User: What is the target, and where does the binder sit on it? The binder is a 65-residue minibinder.

Target sequence: MTAKSDEPGRWTVAVYCAAAPTHPELLELAGAVGAAIAARGWTLVWGGGHVSAMGAVSSAARAHGGWTVGVIPKMLVHRELADHDADELVVTETMWERKQVMEDRANAFITLPGGVGTLDELLDVWTEGYLGMHDKSIVVLDPWGHFDGLRAWLSELADTGYVSRTAMERLIVVDNLDDALQACAPG

Starting binder: SKEELLKELAERREKMSVLIGEAQEAIANSDKSEEEKSKLGVEAIEYNQKFKKGIRAAKKAVEAL

The two are predicted to dock like this:
Amino acid sequence: MTAKSDEPGRWTVAVYCAAAPTHPELLELAGAVGAAIAARGWTLVWGGGHVSAMGAVSSAARAHGGWTVGVIPKMLVHRELADHDADELVVTETMWERKQVMEDRANAFITLPGGVGTLDELLDVWTEGYLGMHDKSIVVLDPWGHFDGLRAWLSELADTGYVSRTAMERLIVVDNLDDALQACAPG
Amino acid sequence: SKEELLKELAERREKMSVLIGEAQEAIANSDKSEEEKSKLGVEAIEYNQKFKKGIRAAKKAVEAL
């Protein structure tokens, strides 16, 4: 059995993923991500809820001995079913503060297929990265082309000058877990 | 003994987690307003986080023996 960490790891990865009900394939992917983060001795930061993909990532990280830090706005505690088994559970006043805390705690970001809330989180860290507010890895793990439409639209925006080449280069889009973890690794 | 103290700390942590989970469900299933549910849920979370922090501190102290 994997020993449970007694303290946070020195490297922290934030995972942005769906809170709404979703396909079993995404739950399996989220679990694999959580397990892999834990296996590396890294700390997981996630939205703090125990539903859908959020629950899958946190449960798997914990089952593999990882340190887990949930970040959940007070108005969503009972709606996303806060994960009481998290090693740390940070309650914020607003959704904006949730994003800020997750960003501040993380050394790298992995975005999984998700909805508008997931895109909001991705776009926020991407914009901050391009503006030079951080140099952390911004990874999109997309095995099934969930983001193909968005990427095509962003490419059109780059062609017309609304998105710079430098901004586009900050997104690391990969199709498998091992590449995602390698892109998130220190150094 | 050291082993008995560590076991007791783990059991207390587990029992508290179960109780807090039950409280969260009761709050969520209540007829209270959304605002009151949020407030009560936050209070339960904050209590449990302080409890867990205390358990971790006690565990480290026992392990140092």

Advisor: The target is cytokinin riboside 5'-monophosphate phosphoribohydrolase from Mycobacterium marinum. Its site runs from a helix (K74, M75, V77) through a loop spanning H78 to D87 into a strand (E88, L89, V91), with W67 and D6 nearby. All structures and binding effects here are computed from modelled interfaces, not measured.

The binder presents two helices. On the first, S17, I20 and Q24 meet the target's loop. On the second, I45 lies among the target's V77, A82, H84, L89 and V91, while N48, Q49, K52 and R56 hydrogen-bond to target backbone. Each trial is compared with the parent sequence, the best design so far.

User: What does G21N/I45T/Q49F/K52R do?

Advisor: It gives a much poorer predicted binder, with no reliable placement on the target. The binder's I45 becomes smaller and more polar, and F49 cannot make glutamine's hydrogen bond to the target's L89 backbone. Either could hurt, but the four changes are not separated.

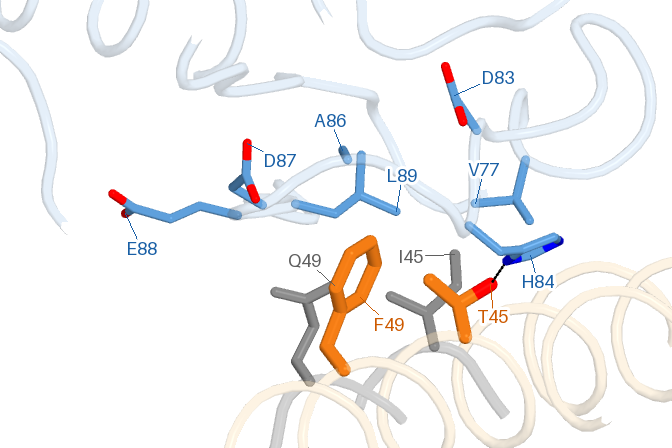
I45T and Q49F near target V77, H84 and L89, with old side chains gray, new ones orange and target residues blue. These views use one predicted model apiece and draw its polar contacts as dashes; the discussion ignores those that don't recur across predictions.

User: And A28L/E34F/S38V?

Advisor: Predicted binding is about the same, so the parent sequence stays. The binder's L28 reaches target H78. Positions 34 and 38 give up hydrogen bonds to target H78 and K74, and both now touch the target's M75. Nonpolar contact may offset the polar losses.

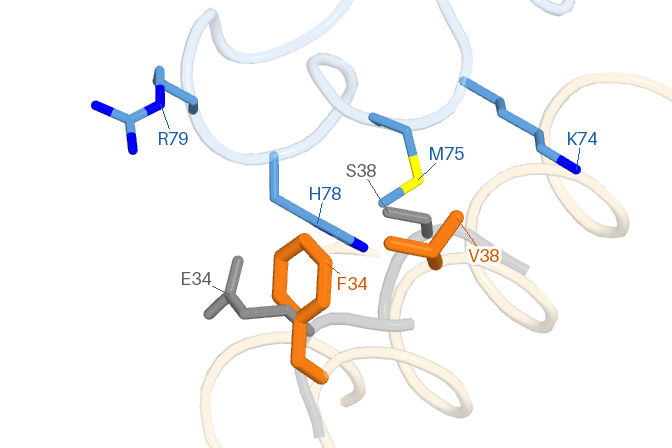
S38V and E34F beside target K74, M75, H78 and R79.

User: How does Q24S/E34T/K59Y/E63H fare?

Advisor: This is a poorer predicted binder, and its position is uncertain. Serine is probably too short to bridge target A82 and H84 as the binder's Q24 does, and Y59 lacks the charge that pairs with target D6. No single change can be blamed.

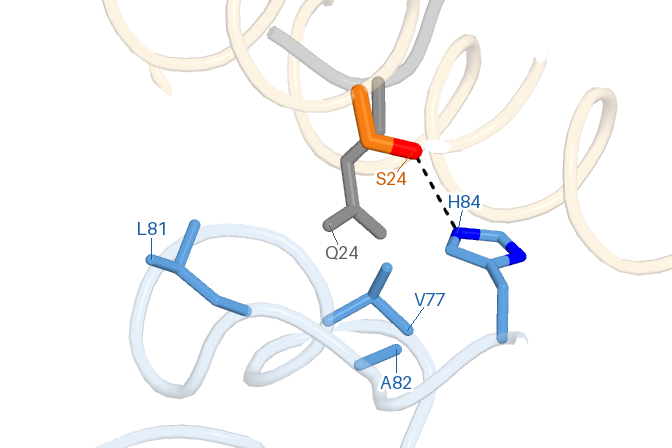
Q24S with target V77, L81, A82 and H84.

User: What about I20S/G21T/Q49I?

Advisor: The result is a far poorer predicted binder, without a dependable bound structure. In the parent sequence, I20 rests against target H84 and Q49 bonds to the target's L89 backbone. Shrinking the first and removing the second's amide may both cost something, as may added bulk at 21.

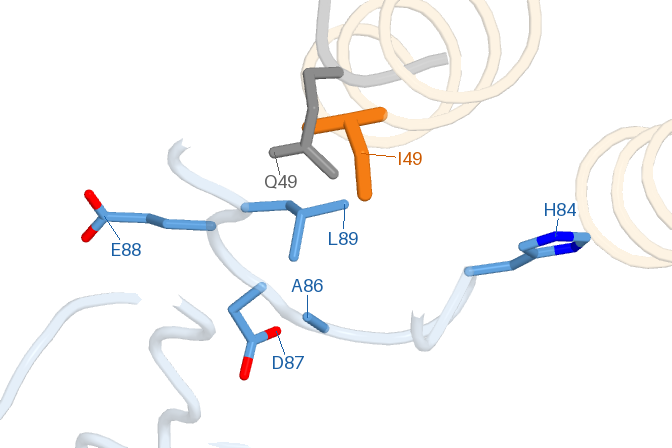
Q49I near target D87, E88 and L89.

User: What comes of Q24Y/I45F/R56G/K60Y?

Advisor: It is a much poorer predicted binder, and its contacts cannot be read reliably. Aromatic rings may crowd the spaces that the binder's Q24 and I45 occupy. Glycine at 56 also removes a side chain that lies against target W67 and bonds to the target's D87 backbone.

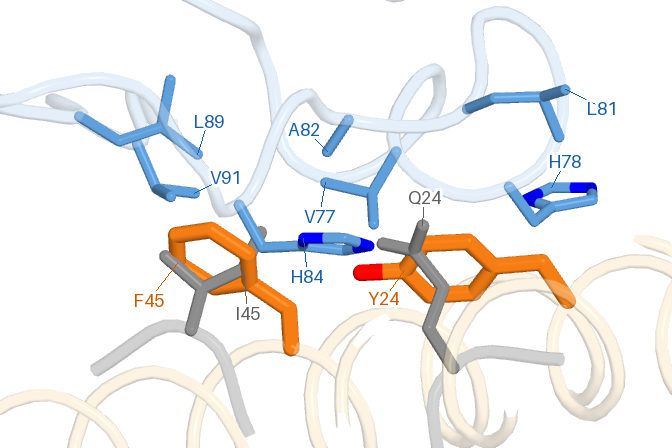
I45F and Q24Y among target V77, L81, H84, L89 and V91.

User: And E34Q/S38N/G41R?

Advisor: That makes a poorer predicted binder, with no clear docking position. The binder's G41 only grazes target V77, and there may be too little room for arginine. The other changes could disturb hydrogen bonds to target H78 and K74.

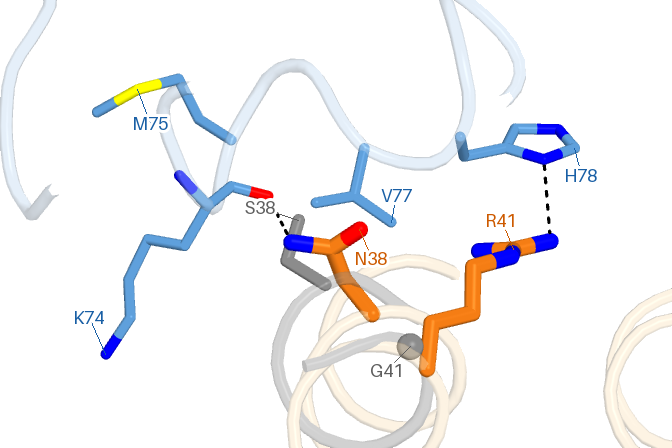
S38N and G41R facing target K74, M75, V77 and H78.

User: How about A28L/S38A/E63L?

Advisor: This is a much better predicted binder and becomes the parent sequence. The binder's L28 reaches target L81, while A38 trades a hydrogen bond to the target's K74 backbone for contact with M75. L63 has no steady partner but removes a negative charge near target D6. Binder S17 also gains hydrogen bonds to target H84. Better nonpolar fit and less repulsion are plausible reasons, though their shares are unknown.

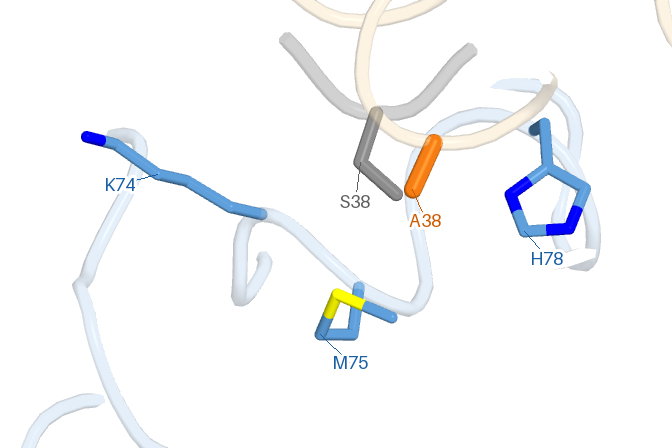
S38A beside target K74, M75 and H78.

User: What does V42T do alone?

Advisor: It yields a comparable predicted binder and is not kept. Like valine, the similarly sized threonine touches target K74, but contact with target V77 goes, as does binder Q49's bond to the target's L89 backbone. Those losses appear tolerable here.

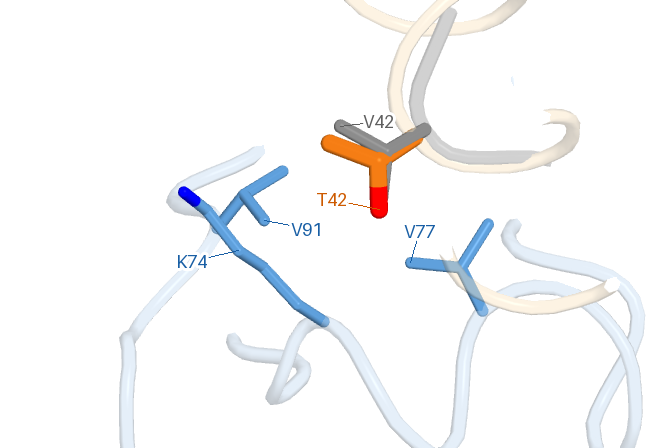
V42T with target K74, V77 and V91.

User: And R13N/I20K/K52L?

Advisor: The design is a poorer predicted binder, although its K20 gains a salt bridge to target D85. N13 loses a faint contact with that residue, and L52 touches target D87 instead of bonding to the H84 and A86 backbone. Binder S17 also loses its bonds to target H84, so the losses may outweigh the new charge pair.

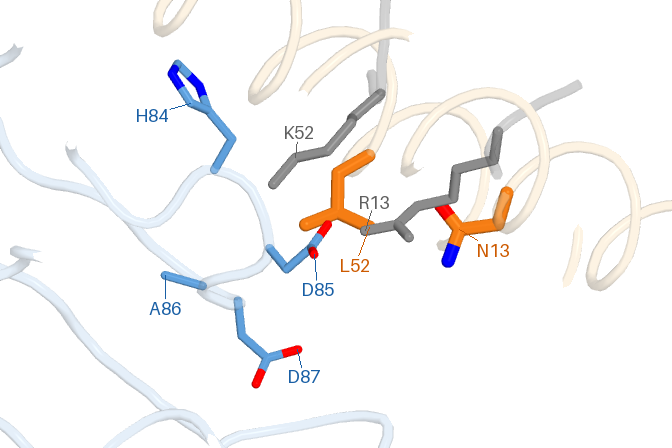
K52L and R13N around target H84, D85, A86 and D87.

User: What happens with E25M/V42T/K59R?

Advisor: A poorer predicted binder results. The binder's M25 only brushes target L81, as glutamate does, and R59 finds no steady partner. T42 gains a backbone bond to target K74 but leaves V77, while binder Q49 touches target L89 without its hydrogen bond. These shifts do not clearly explain the decline.

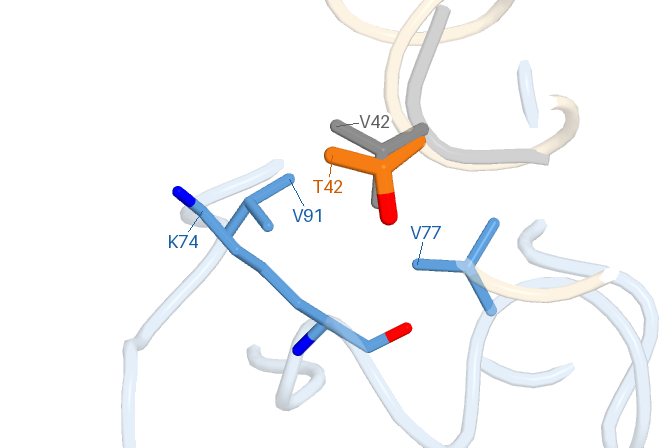
V42T near target K74, V77 and V91.

User: How does S17T/E34H/K52M compare?

Advisor: It is a far poorer predicted binder that cannot be placed with confidence. All three replaced residues hydrogen-bond to the target's loop: S17 to H84 and D85, E34 to H78, and K52 to H84 and A86. Disturbing them together may be too much.

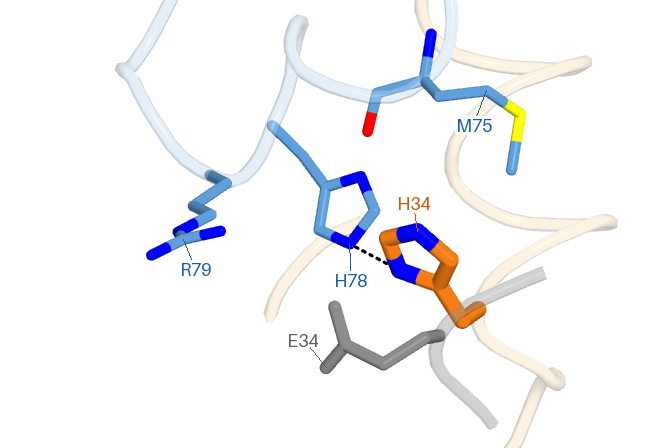
E34H near target M75, H78 and R79.

User: And K59R by itself?

Advisor: Predicted binding is essentially unchanged, so the parent sequence stays. Arginine forms a salt bridge with target D6, where lysine has no steady contact. A charge pair at the interface's edge may add little because water competes for it.

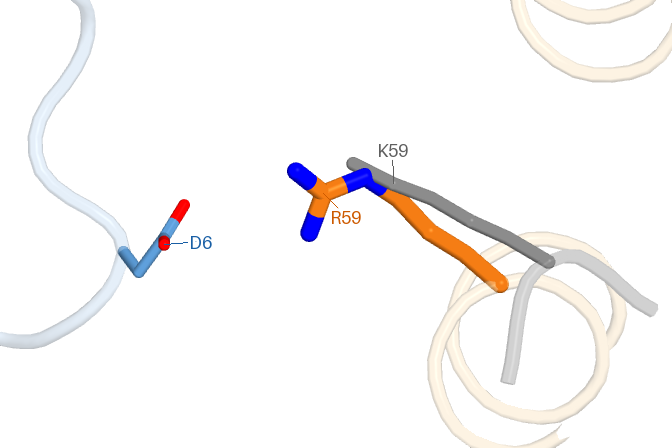
K59R and target D6.

User: What about K37N?

Advisor: This single change makes a much poorer predicted binder. Asparagine still touches target H78, but binder E34 loses its hydrogen bond to that histidine, and binder S17 and Q24 lose bonds to target H84. New contacts elsewhere do not compensate. The long lysine may help seat the binder along the loop.

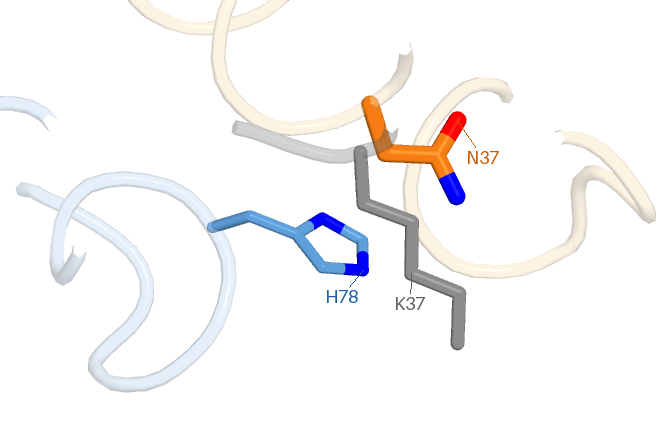
K37N beside target H78.

User: What does Q24N/N48L/K52S give?

Advisor: A far poorer predicted binder, with no trustworthy arrangement on the target. The original side chains all bond to the target's loop backbone, at A82, H84 or A86. Asparagine and serine may fall short, and leucine's side chain cannot hydrogen-bond.

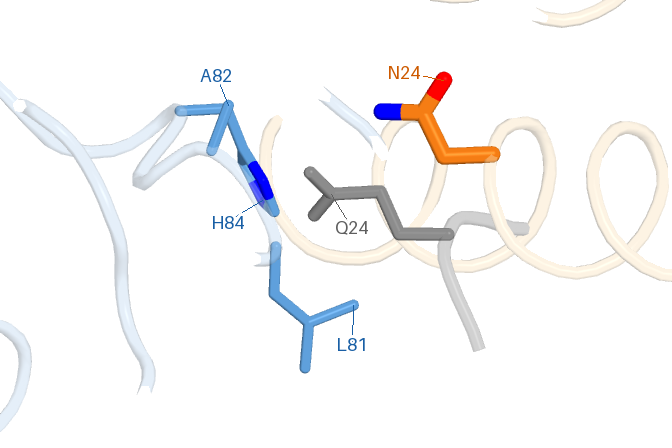
Q24N with target L81, A82 and H84.

User: And K39D/V42T/K52M/K59R?

Advisor: Together they make a better predicted binder, and all four carry forward. The binder's D39 and R59, at previously unengaged positions, form salt bridges with target K74 and D6 respectively. T42 shifts to target V91, and M52 lies against target D87, giving up lysine's backbone bonds. V42T and K59R are each neutral alone, which points to D39, M52 or the combination without settling which.

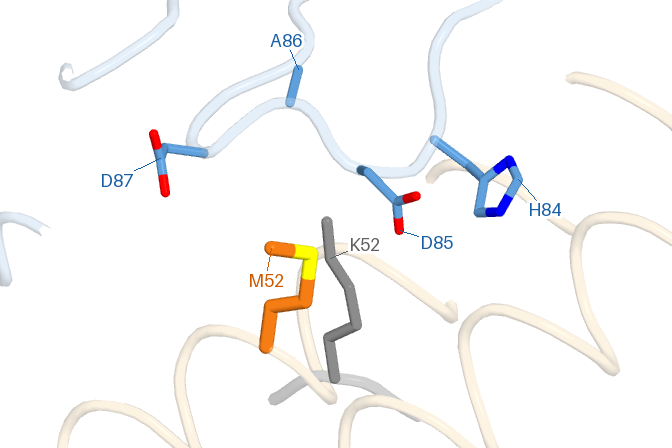
K52M along target H84, D85, A86 and D87.

User: How does I20M fare?

Advisor: It is a better predicted binder and becomes the parent sequence. Both side chains rest on target H84, but flexible, unbranched methionine may fit the ring more comfortably. Binder Q24 gains contact with target L81 and binder I45 moves from target A82 to V77, although binder S17 loses its bonds to H84.

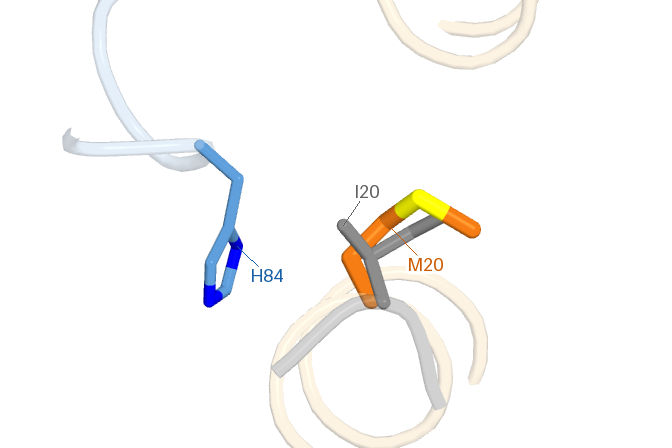
I20M against target H84.

User: What about S17R/G21R/I45V?

Advisor: This is a similar predicted binder and is not adopted. Both arginines form salt bridges with target D85, previously serine's hydrogen-bond partner. V45 keeps target L89 and V91 but exchanges V77 for H84. Gains and losses may cancel, or each may be small.

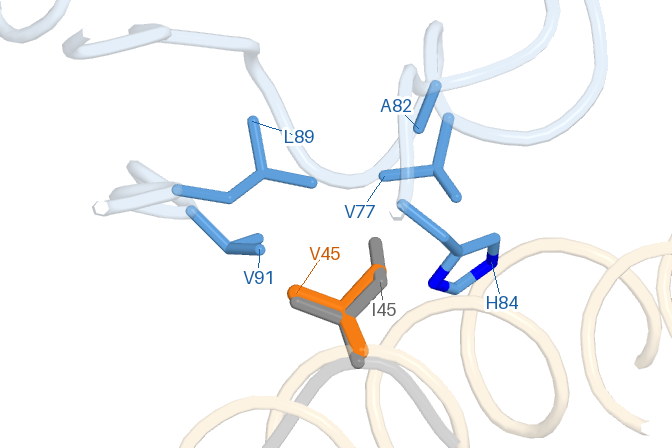
I45V among target V77, H84, L89 and V91.

User: And E34H alone?

Advisor: Predicted binding stays level, and E34 remains. Histidine keeps a hydrogen bond to target H78 and replaces the salt bridge to R79 with contacts across target M75, H78 and R79, including a bond to M75's backbone. This suggests E34H alone may not explain the S17T/E34H/K52M result, though the parent sequence differs.

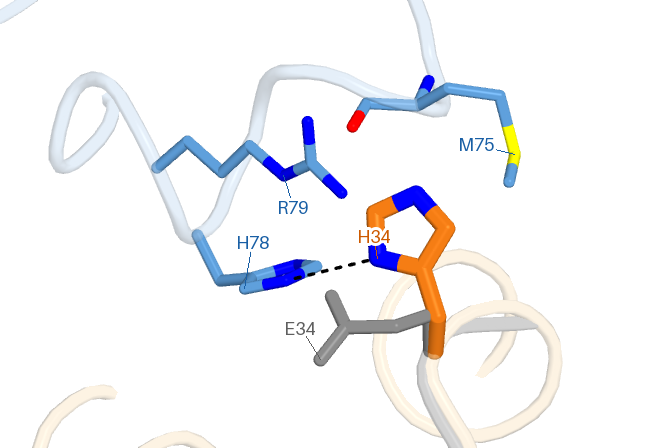
E34H with target M75, H78 and R79.

User: Which design is best overall?

Advisor: The one carrying I20M/A28L/S38A/K39D/V42T/K52M/K59R/E63L. It is a much better predicted binder than the start, with a moderately confident modelled interface.

Final sequence: SKEELLKELAERREKMSVLMGEAQEAILNSDKSEEEKADLGTEAIEYNQKFMKGIRAARKAVLAL

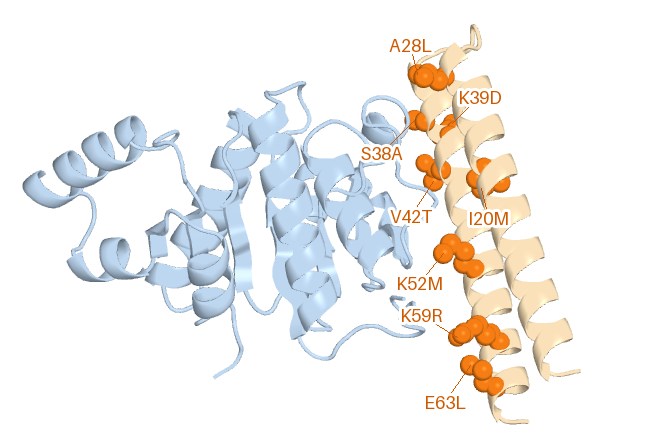
The final complex, with the target pale blue, the binder pale orange and side chains that differ from the start as orange spheres.

User: What does this target want from a binder?

Advisor: The predictions favor moderately sized nonpolar contacts: binder M20 on target H84, L28 near H78, a small A38 against K74 and M75, and an aliphatic residue at 45 over V77, L89 and V91. Methionine at 20 and lysine at 37, beside target H78, have the clearest support from single changes.

Around these, they favor keeping the binder's Q24, N48, Q49 and R56, whose polar side chains reach target backbone. Complementary charges line the rim: binder D39 with target K74, E34 with R79, R13 with D85, and R59 with D6. An extra salt bridge does not necessarily help, however, and histidine can serve at 34.

They argue against shortening K37 to asparagine. Less certainly, since these changes come in groups, they disfavor a shorter or aromatic residue at binder position 24, a polar or aromatic one at 45, a nonpolar one at 49, bulk at 41, and negative charge near target D6.